Client: The target is a pentraxin family member from Neogobius melanostomus: MSGKMLVFPEETYKAPVRLTTSTQNLGAVTVCLRYLTDLTRGTTYFSLATPSHFNGFLIYKYGSSNEISVFVRDTRSIFKGQDFQLSRWQSVCSTWDAASGLVQLWLDGKPSSMKFITNTNITGPMIIVLGQVQYETHGGGFVTEDSFMGMISDIHMWDHVLPPCHIEYYTNKQSFPVLFKKCFN

The starting design is a 94-residue minibinder: NVTFKVEVEDDNGSEVDEPSQSKYDDEDNGIYLFVYIFPLKSGKYIVVILANFSSDSGSSPLLSVTAIFQAASKEEAEEESEERAEEFLEERRR

Predicted starting complex, target first:
């Protein structure tokens, strides 16, 4: 009944949605999304490319494992031991900021350790492709073997690191709270 | 602030031309929904709904994709997108 369920059917993944914007300078980013998939192979949840770094910010589920990778400026961080579940809605968020250089992943509201990745801003014109990787290409280079199939919803990107309490709001709500409320104990 | 242009490629690698566009606004809360309906060569439609926020109250996202779905007809795309937009705005008012 709710309009909160988004469907990314097989045919939708064959018609990639591309979002482009003018030059951007990101000193921090948070990306959150919800997914439901039966894929056992590797798949892409979120791909942001710049001309200098085709994996400017990428969230990728590694196939046949409990590993999720986050790339920032083509540098990879691997988050192991993730409780990935087939055929169940899960939420994933990832945060990074240039000041600390730290990237972190949250699966179903459970934070990973923080890992150093890069202290350099993501710069240049940004192309975001939903459910596809931008293999060696700015805005293209889609690879079927890495494409997402299933349902995906509530894709959001911020230019700052969300505090843990806001990631909890995202995780625990069906709809996305797009305007922040103060964190409560 | 930051705006995003939305494009869809057909499954043959060509961009789908000119989507239909509509807007659903809640000006009092600074929420603006942009609905894009892309016709595919198959005769089906891809719907993308973006949210944009004018409020400077803090931590609004730069990009919000509230819905992506496929519809079998333009009428279904229009009806479903309107329903989803209304549900989104109603939830934001609470």
């Amino acid at each position: 009944m709710s309009g909160k369920m988004l469907v990314f059917p097989e045919e939708t993944y064959k018609a990639p949605v591309r979002l482009t914007t003018s030059t951007q300078n990101l000193g921090a980013v948070t990306v959150c999304l919800r997914y439901l998939t039966d894929l056992t192979r590797g798949t892409t949840y979120f791909s942001l490319a710049t001309p200098s770094h085709f994996n400017g910010f990428l969230i990728y589920k590694y196939g046949s494992s409990n590993e999720i990778s986050v790339f920032v400026r083509d540098t990879r961080s691997i988050f192991k031991g993730q409780d990935f579940q087939l055929s169940r809605w899960q939420s994933v968020c990832s945060t990074w900021d240039a000041a600390s250089g730290l990237v972190q992943l949250w699966l179903d509201g459970k934070p990973s350790s923080m890992k150093f990745i890069t202290n350099t801003n993501i710069t240049g014109p940004m192309i975001i492709v939903l459910g596809q990787v931008q293999y060696e290409t700015h805005g293209g280079g889609f690879v079927t073997e890495d494409s997402f199939m299933g349902m995906i919803s509530d894709i959001h990107m911020w230019d700052h690191v969300l505090p843990p309490c806001h990631i909890e709001y995202y995780t625990n709500k069906q709809s996305f709270p797009v305007l922040f409320k103060k964190c409560f104990n | 602030n930051v705006t995003f242009k939305v494009e869809v490629e057909d499954d043959n690698g060509s961009e789908v031309d000119e989507p239909s566009q509509s807007k659903y606004d809640d000006e009092d809360n600074g929420i603006y929904l942009f609905v894009y309906i892309f016709p595919l060569k198959s005769g089906k439609y891809i719907v993308v709904i973006l949210a944009n926020f004018s409020s400077d109250s803090g931590s609004s996202p730069l990009l919000s994709v509230t819905a992506i779905f496929q519809a079998a007809s333009k009428e279904e795309a229009e009806e479903e997108s309107e329903e989803r937009a209304e549900e989104f705005l109603e939830e934001r008012r609470r």

Where does it sit?

Consultant: Binder strand 1 pairs with the target backbone at Arg18 and Thr20, and strand 5 at Ile155 and Met157. Nonpolar side chains cover target Val17, Leu19, Ile128 and Leu130, while the binder's helix reaches target Lys4 and Val178. All structures and outcomes here are computed, not measured, and real binding may differ.

Client: The first variant has V8Q, S59Y and L62G. Originally, Val8 touches target Ala15 and Val17, Ser59 hydrogen-bonds to target Trp158, and Leu62 pairs and packs with target Met157. What happens?

Consultant: It scores far below the start, with no reliable pose. Glutamine may disturb a nonpolar contact and glycine may loosen the strand, but the effects cannot be separated.

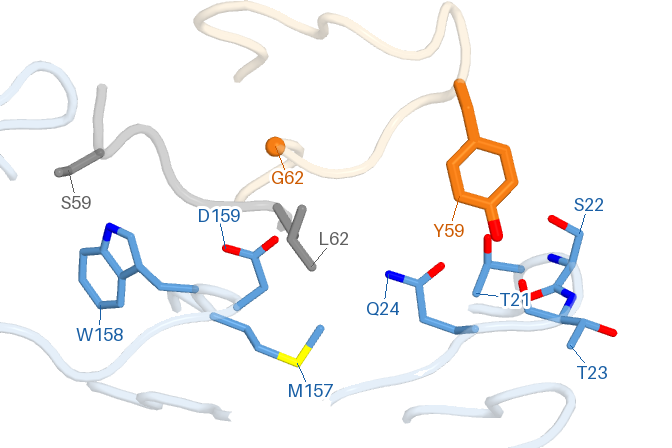
L62G and S59Y overlaid on the earlier pose near target Met157 and Trp158, with old side chains gray, new ones orange and target residues blue. These views use one predicted model apiece and draw its polar contacts as dashes; the text counts only contacts that most of the models share.

Client: What about V8I, F53L and R92F? Val8 lies against target Ala15 and Val17, and the other two against target Val178.

Consultant: Predicted affinity is much lower. Ile8 keeps only target Val17, Leu53 meets target Phe180, and Phe92 meets target Pro177 and Phe180. Binder Val6 also loses target Leu19, so the new nonpolar contacts apparently cannot replace the original fit.

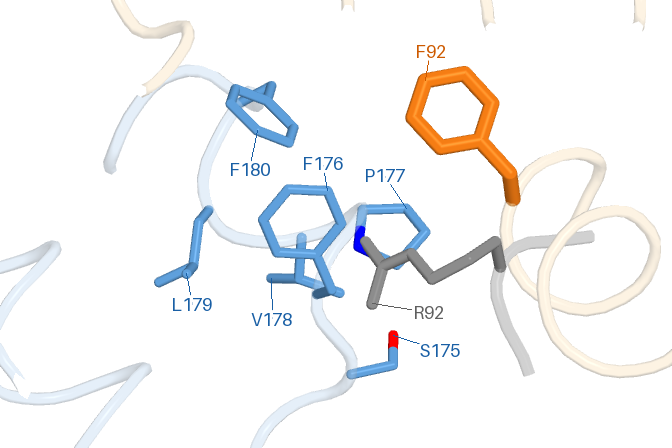
R92F beside target Pro177, Val178 and Phe180.

Client: And I46M, S64D and F88Y? Ile46 grazes target Ala15 and Val17, Ser64 hydrogen-bonds to target His156, and Phe88 has no stable contact.

Consultant: This scores below the start. Asp64 keeps the bond and adds packing, Met46 grazes only target Ala15, and Tyr88 stays unengaged. Binder Phe4 loses target Leu19, but the mutated residues' own contacts offer little explanation.

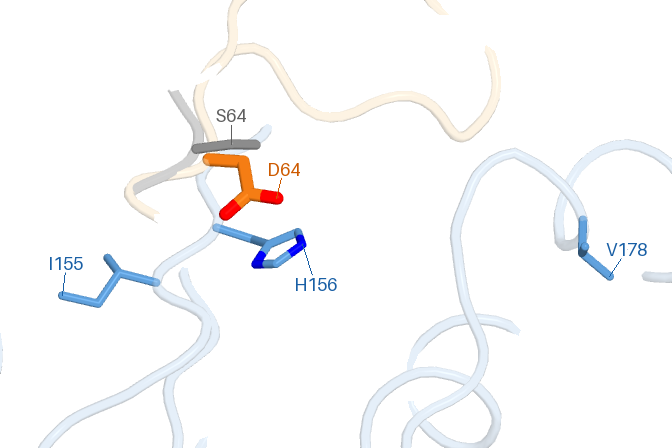
S64D beside target Ile155 and His156.

Client: How do K5I, V8W and L62A fare? Lys5 and Leu62 pair with target Thr20 and Met157, and Val8 rests on target Ala15 and Val17.

Consultant: Predicted affinity is far lower, and the binder cannot be placed with confidence. Tryptophan may be too bulky here, although its companions could also be responsible.

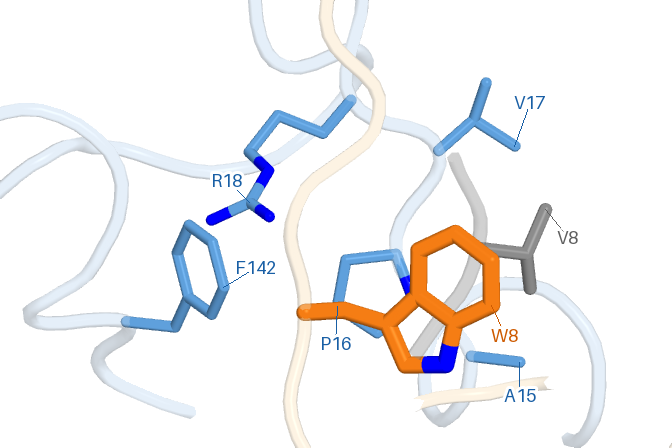
V8W overlaid on the earlier pose near target Ala15, Pro16 and Val17.

Client: Phe53 touches target Val178, and Gln70 brushes target Pro9. What do F53Y and Q70E do?

Consultant: The variant scores about level with the start. Tyr53 keeps the contact, plausibly because the ring is preserved, and Glu70 has no steady partner.

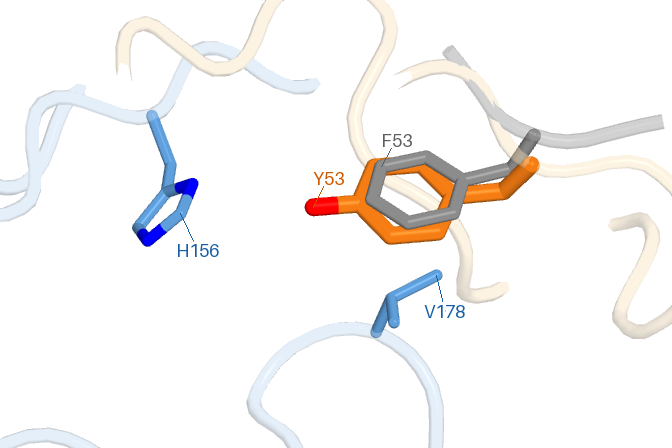
F53Y beside target His156 and Val178.

Client: What of V65W and I68Y? Val65 pairs with target Ile155 and packs against it and Leu130; Ile68 touches target Phe8 and Val17.

Consultant: The modelled interface deteriorates. Trp65 additionally reaches target Leu19 and Ile128, and Tyr68 trades target Phe8 for Leu6. The binder's N-terminus leaves target Thr21 and Gln24, so the added bulk may displace its neighbours.

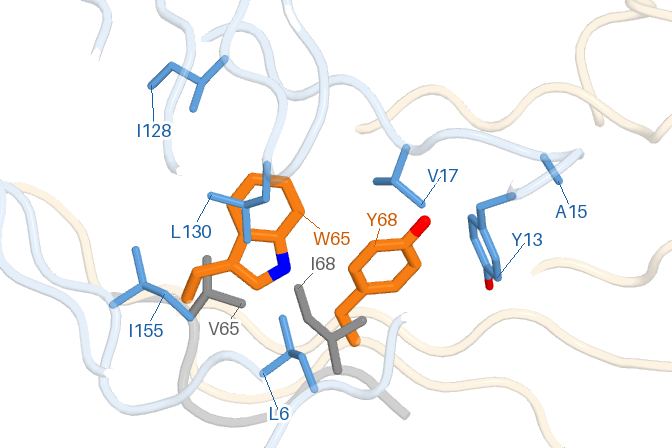
V65W and I68Y among target Leu6, Val17, Ile128, Leu130 and Ile155.

Client: Next come E7L, R84K and E87K. Glu7 pairs and forms a salt bridge with target Arg18, Arg84 hydrogen-bonds to target Gly3, and Glu87 skims the target's N-terminus.

Consultant: Predicted affinity is essentially unchanged. Leu7 keeps the backbone pairing without the salt bridge, and neither lysine holds a contact. The lost side-chain interactions seem dispensable here.

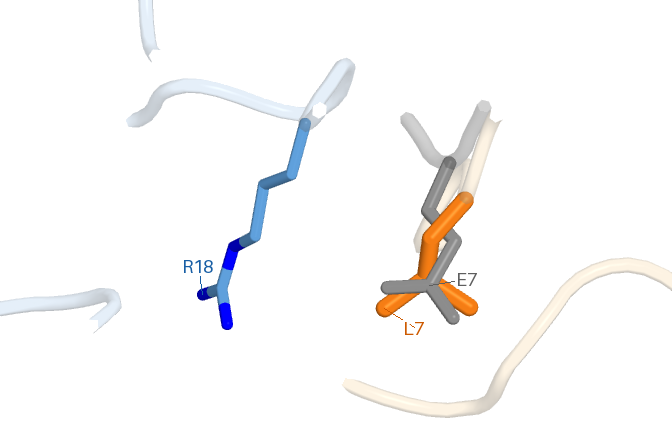
E7L beside target Arg18.

Client: And L63I, Q70N and E87L? Leu63 touches target Leu19 and pairs with target Met157, while Gln70 and Glu87 just reach the target's Pro9 and N-terminus.

Consultant: That scores below the start. Ile63 keeps the pairing but swaps target Leu19 for Ile128, Asn70 rests on target Pro9, and Leu87 has no steady contact. Binder Phe4 also leaves target Leu19, so poorer coverage of that leucine may be the cost.

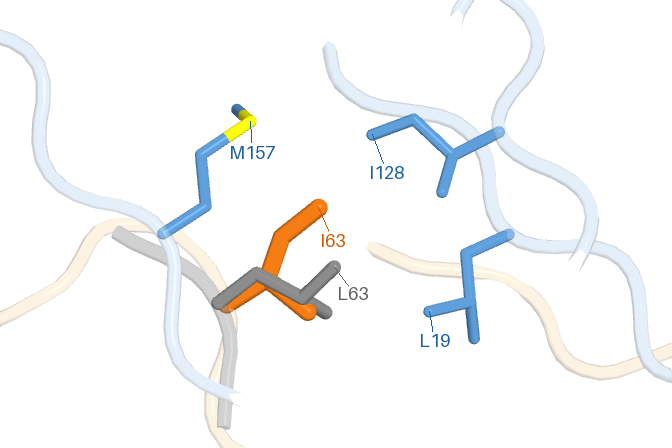
L63I among target Leu19, Ile128 and Met157.

Client: Pro61 nestles against target Trp158, Phe176 and Val178, and Ser64 bonds to target His156. What follows from P61A and S64Y?

Consultant: The modelled interface deteriorates sharply. Ala61 retains only target Trp158, while Tyr64 lies against target His156 and Phe176 without the hydrogen bond. The added ring probably cannot replace that bond and proline's rigid fit.

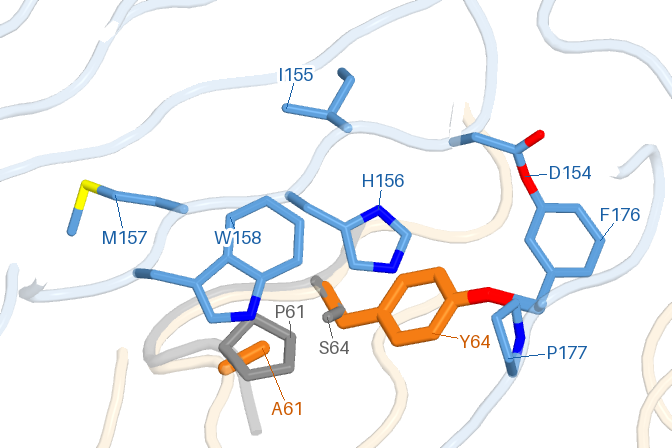
P61A and S64Y near target His156, Trp158 and Phe176.

Client: What about S60V, L62I and Q70E? Ser60 grazes target Trp158 and Val178, Leu62 pairs and packs with target Met157, and Gln70 brushes target Pro9.

Consultant: This scores above the start and becomes the working design. Ile62 keeps the pairing and extends its packing to target Trp158 and Asp159. Val60 lightly touches target Trp158 and His160, and Glu70 has no steady partner. Isoleucine's broader contact and preference for strands may help, though no mutation is isolated.

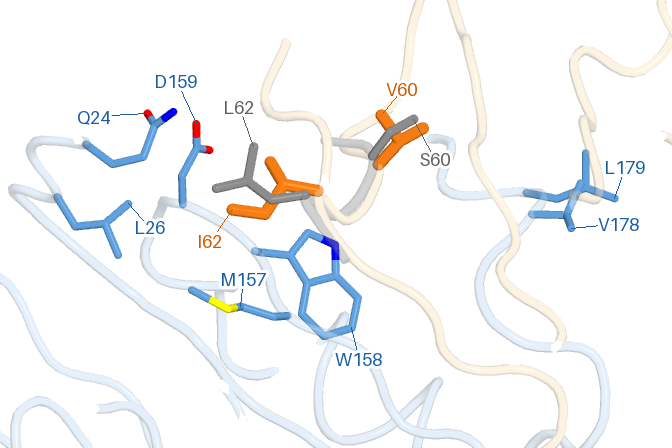
L62I and S60V near target Met157, Trp158 and Asp159.

Client: In that design, Val65 still engages target Leu130 and Ile155, and Ile68 touches target Leu6 and Val17. How do V65A and I68R compare?

Consultant: They score about the same and are not kept. Ala65 retains only its backbone pairing. Arg68 hydrogen-bonds with the backbone of target Met5, Val7 and Ala15 and lies along target Leu6, Phe8 and Thr12. Gains and losses may cancel.

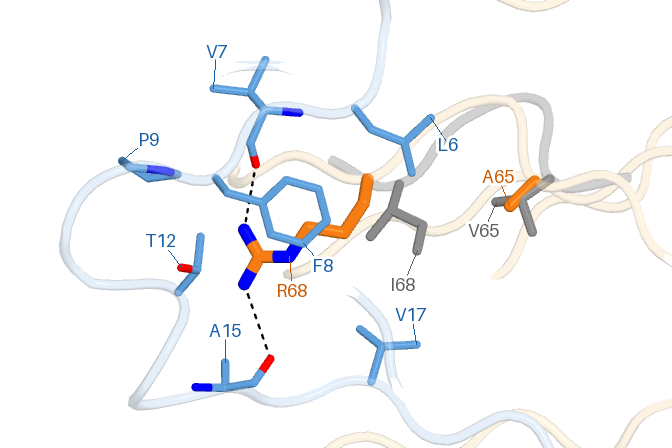
I68R and V65A with target Leu6, Val7, Phe8 and Thr12.

Client: And S59P with T66V? Ser59 now hovers near target Trp158, His160, Leu162, His166 and Phe180, and Thr66 near target Lys4 and Met5.

Consultant: Predicted affinity is higher, so both join the working design. Pro59 packs against target His160 and His166, while Val66 only skims target Lys4, Met5 and Leu6. Binder Glu7 gains a hydrogen bond to target Thr20. Proline may steady the loop and valine may suit the strand; either could contribute.

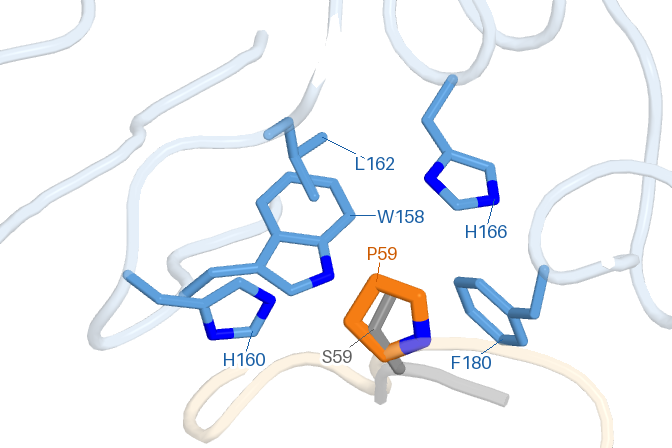
S59P near target His160, His166 and Phe180.

Client: What do E9F, E80R and E91K do? Glu9 pairs with target Pro16, Glu80 has no steady contact, and Glu91 forms a salt bridge with target Lys4.

Consultant: The variant scores far below the working design. Phe9 keeps the pairing and leans on target Arg18, and Arg80 stays unengaged. Lys91 sits close to target Lys4, probably turning attraction into repulsion.

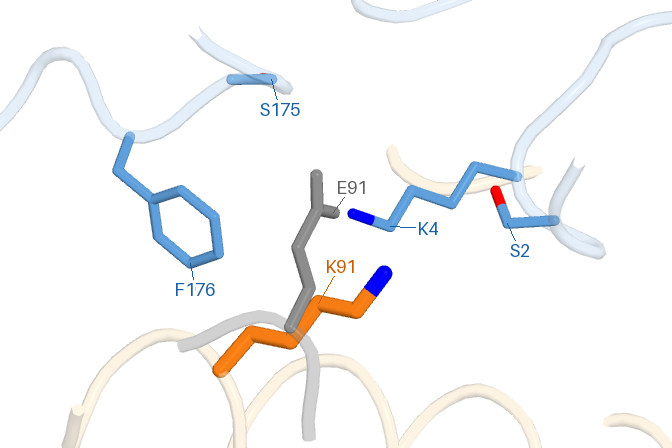
E91K near target Lys4 and Ser175.

Client: Ser57 pairs with the backbone of target Lys182, and Arg92 now lies on target Phe176 and Pro177. What about S57V and R92A?

Consultant: Predicted affinity is much lower, and no dependable pose emerges. Alanine may remove useful packing, or valine may distort the loop.

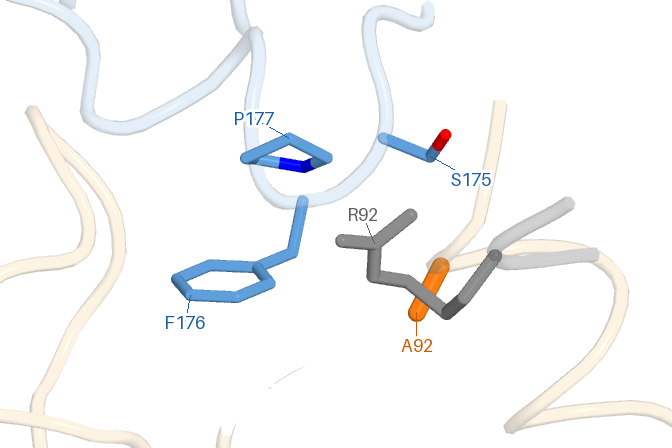
R92A overlaid on the earlier pose near target Phe176 and Pro177.

Client: Suppose E9F and E91K come with I31F. The glutamates contact target Pro16 and Lys4, and Ile31 touches target Phe176.

Consultant: The modelled interface deteriorates. Phe9 meets target Ala15 and Arg18 but loses its backbone pairing, Phe31 has no lasting contact, and Lys91 shifts to target Ser175. Any of these changes could matter.

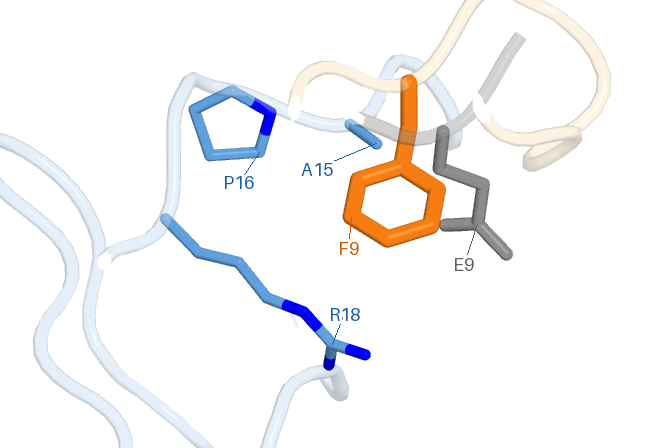
E9F beside target Ala15, Pro16 and Arg18.

Client: And E9F and E91K alone, replacing those same partners of target Pro16 and Lys4?

Consultant: The pair scores below the working design. Phe9 keeps its pairing and touches target Arg18, while Lys91 bridges to target Asp154, apparently an inadequate substitute. Binder Phe4 loses target Leu19 and Ile128. The drop is larger with E80R included, suggesting a further cost that position 80's contacts do not explain.

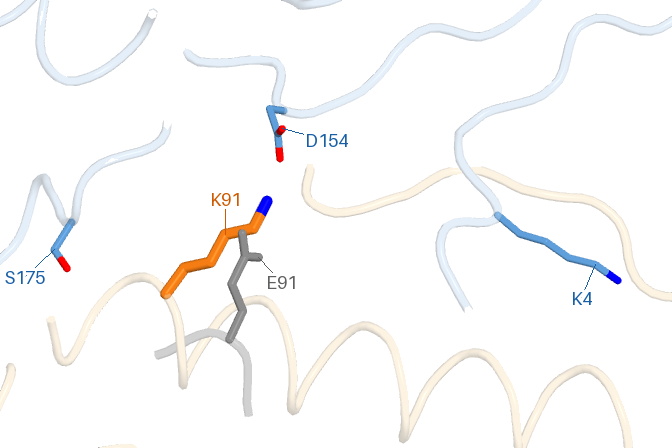
E91K near target Lys4, Asp154 and Ser175.

Client: How about E9R and S55A? Glu9 pairs with target Pro16, and Ser55 just reaches target Phe180.

Consultant: Predicted affinity is lower. Arg9 keeps the pairing but brings positive charge beside target Arg18, Ala55 has no steady contact, and binder Glu7 loses target Thr20. Repulsion is a plausible cause, though S55A may contribute.

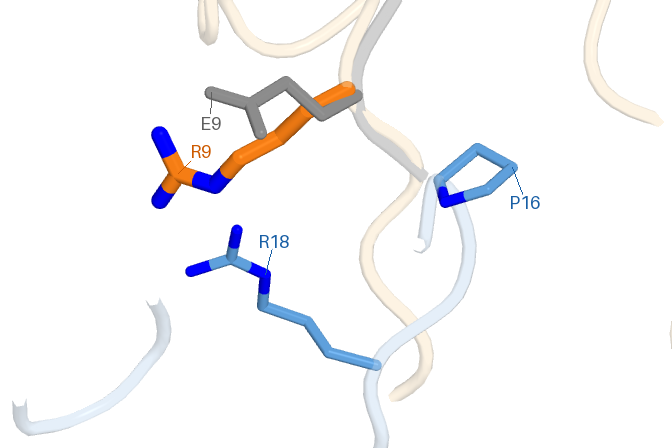
E9R beside target Pro16 and Arg18.

Client: Which design is best overall?

Consultant: The one carrying S59P, S60V, L62I, T66V and Q70E. It scores far above the start, with a confidently predicted interface: NVTFKVEVEDDNGSEVDEPSQSKYDDEDNGIYLFVYIFPLKSGKYIVVILANFSSDSGPVPILSVVAIFEAASKEEAEEESEERAEEFLEERRR

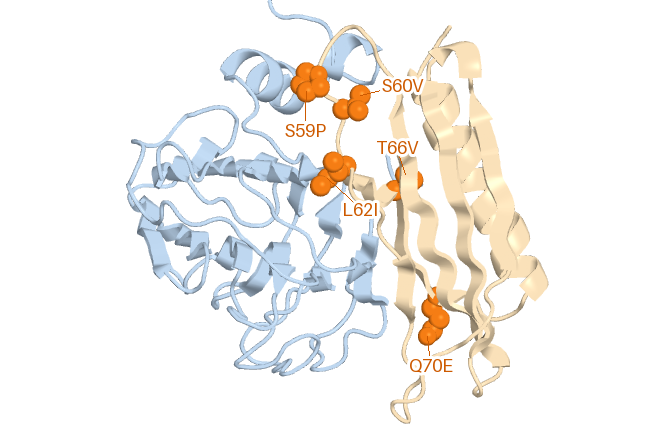
The final complex, with the target pale blue, the binder pale orange and side chains that differ from the start as orange spheres.

Client: So what does this target want from a binder?

Consultant: The predictions favor backbone pairing on two fronts: binder positions 5, 7 and 9 with target Thr20, Arg18 and Pro16, and positions 62, 63 and 65 with target Met157 and Ile155. Nonpolar binder residues Phe4, Val6 and Leu63 cover target Leu19, while binder Val48 and Ile68 cover target Val17.

They also favor binder Pro59, Val60, Pro61 and Ile62 against the target surface around Trp158, His160 and Phe180, an aromatic ring at binder position 53, and a small hydrogen-bonding residue at 64. Glutamate looks preferable at binder positions 9 and 91, near target Arg18 and Lys4, as does arginine at binder position 92.

Because mutations come in groups, the cautions are tentative. In the binder, avoid replacing Val8 or Leu63, shrinking positions 61, 62 or 92, placing large rings at both 65 and 68, or bringing positive charge up to the target's Lys4 and Arg18.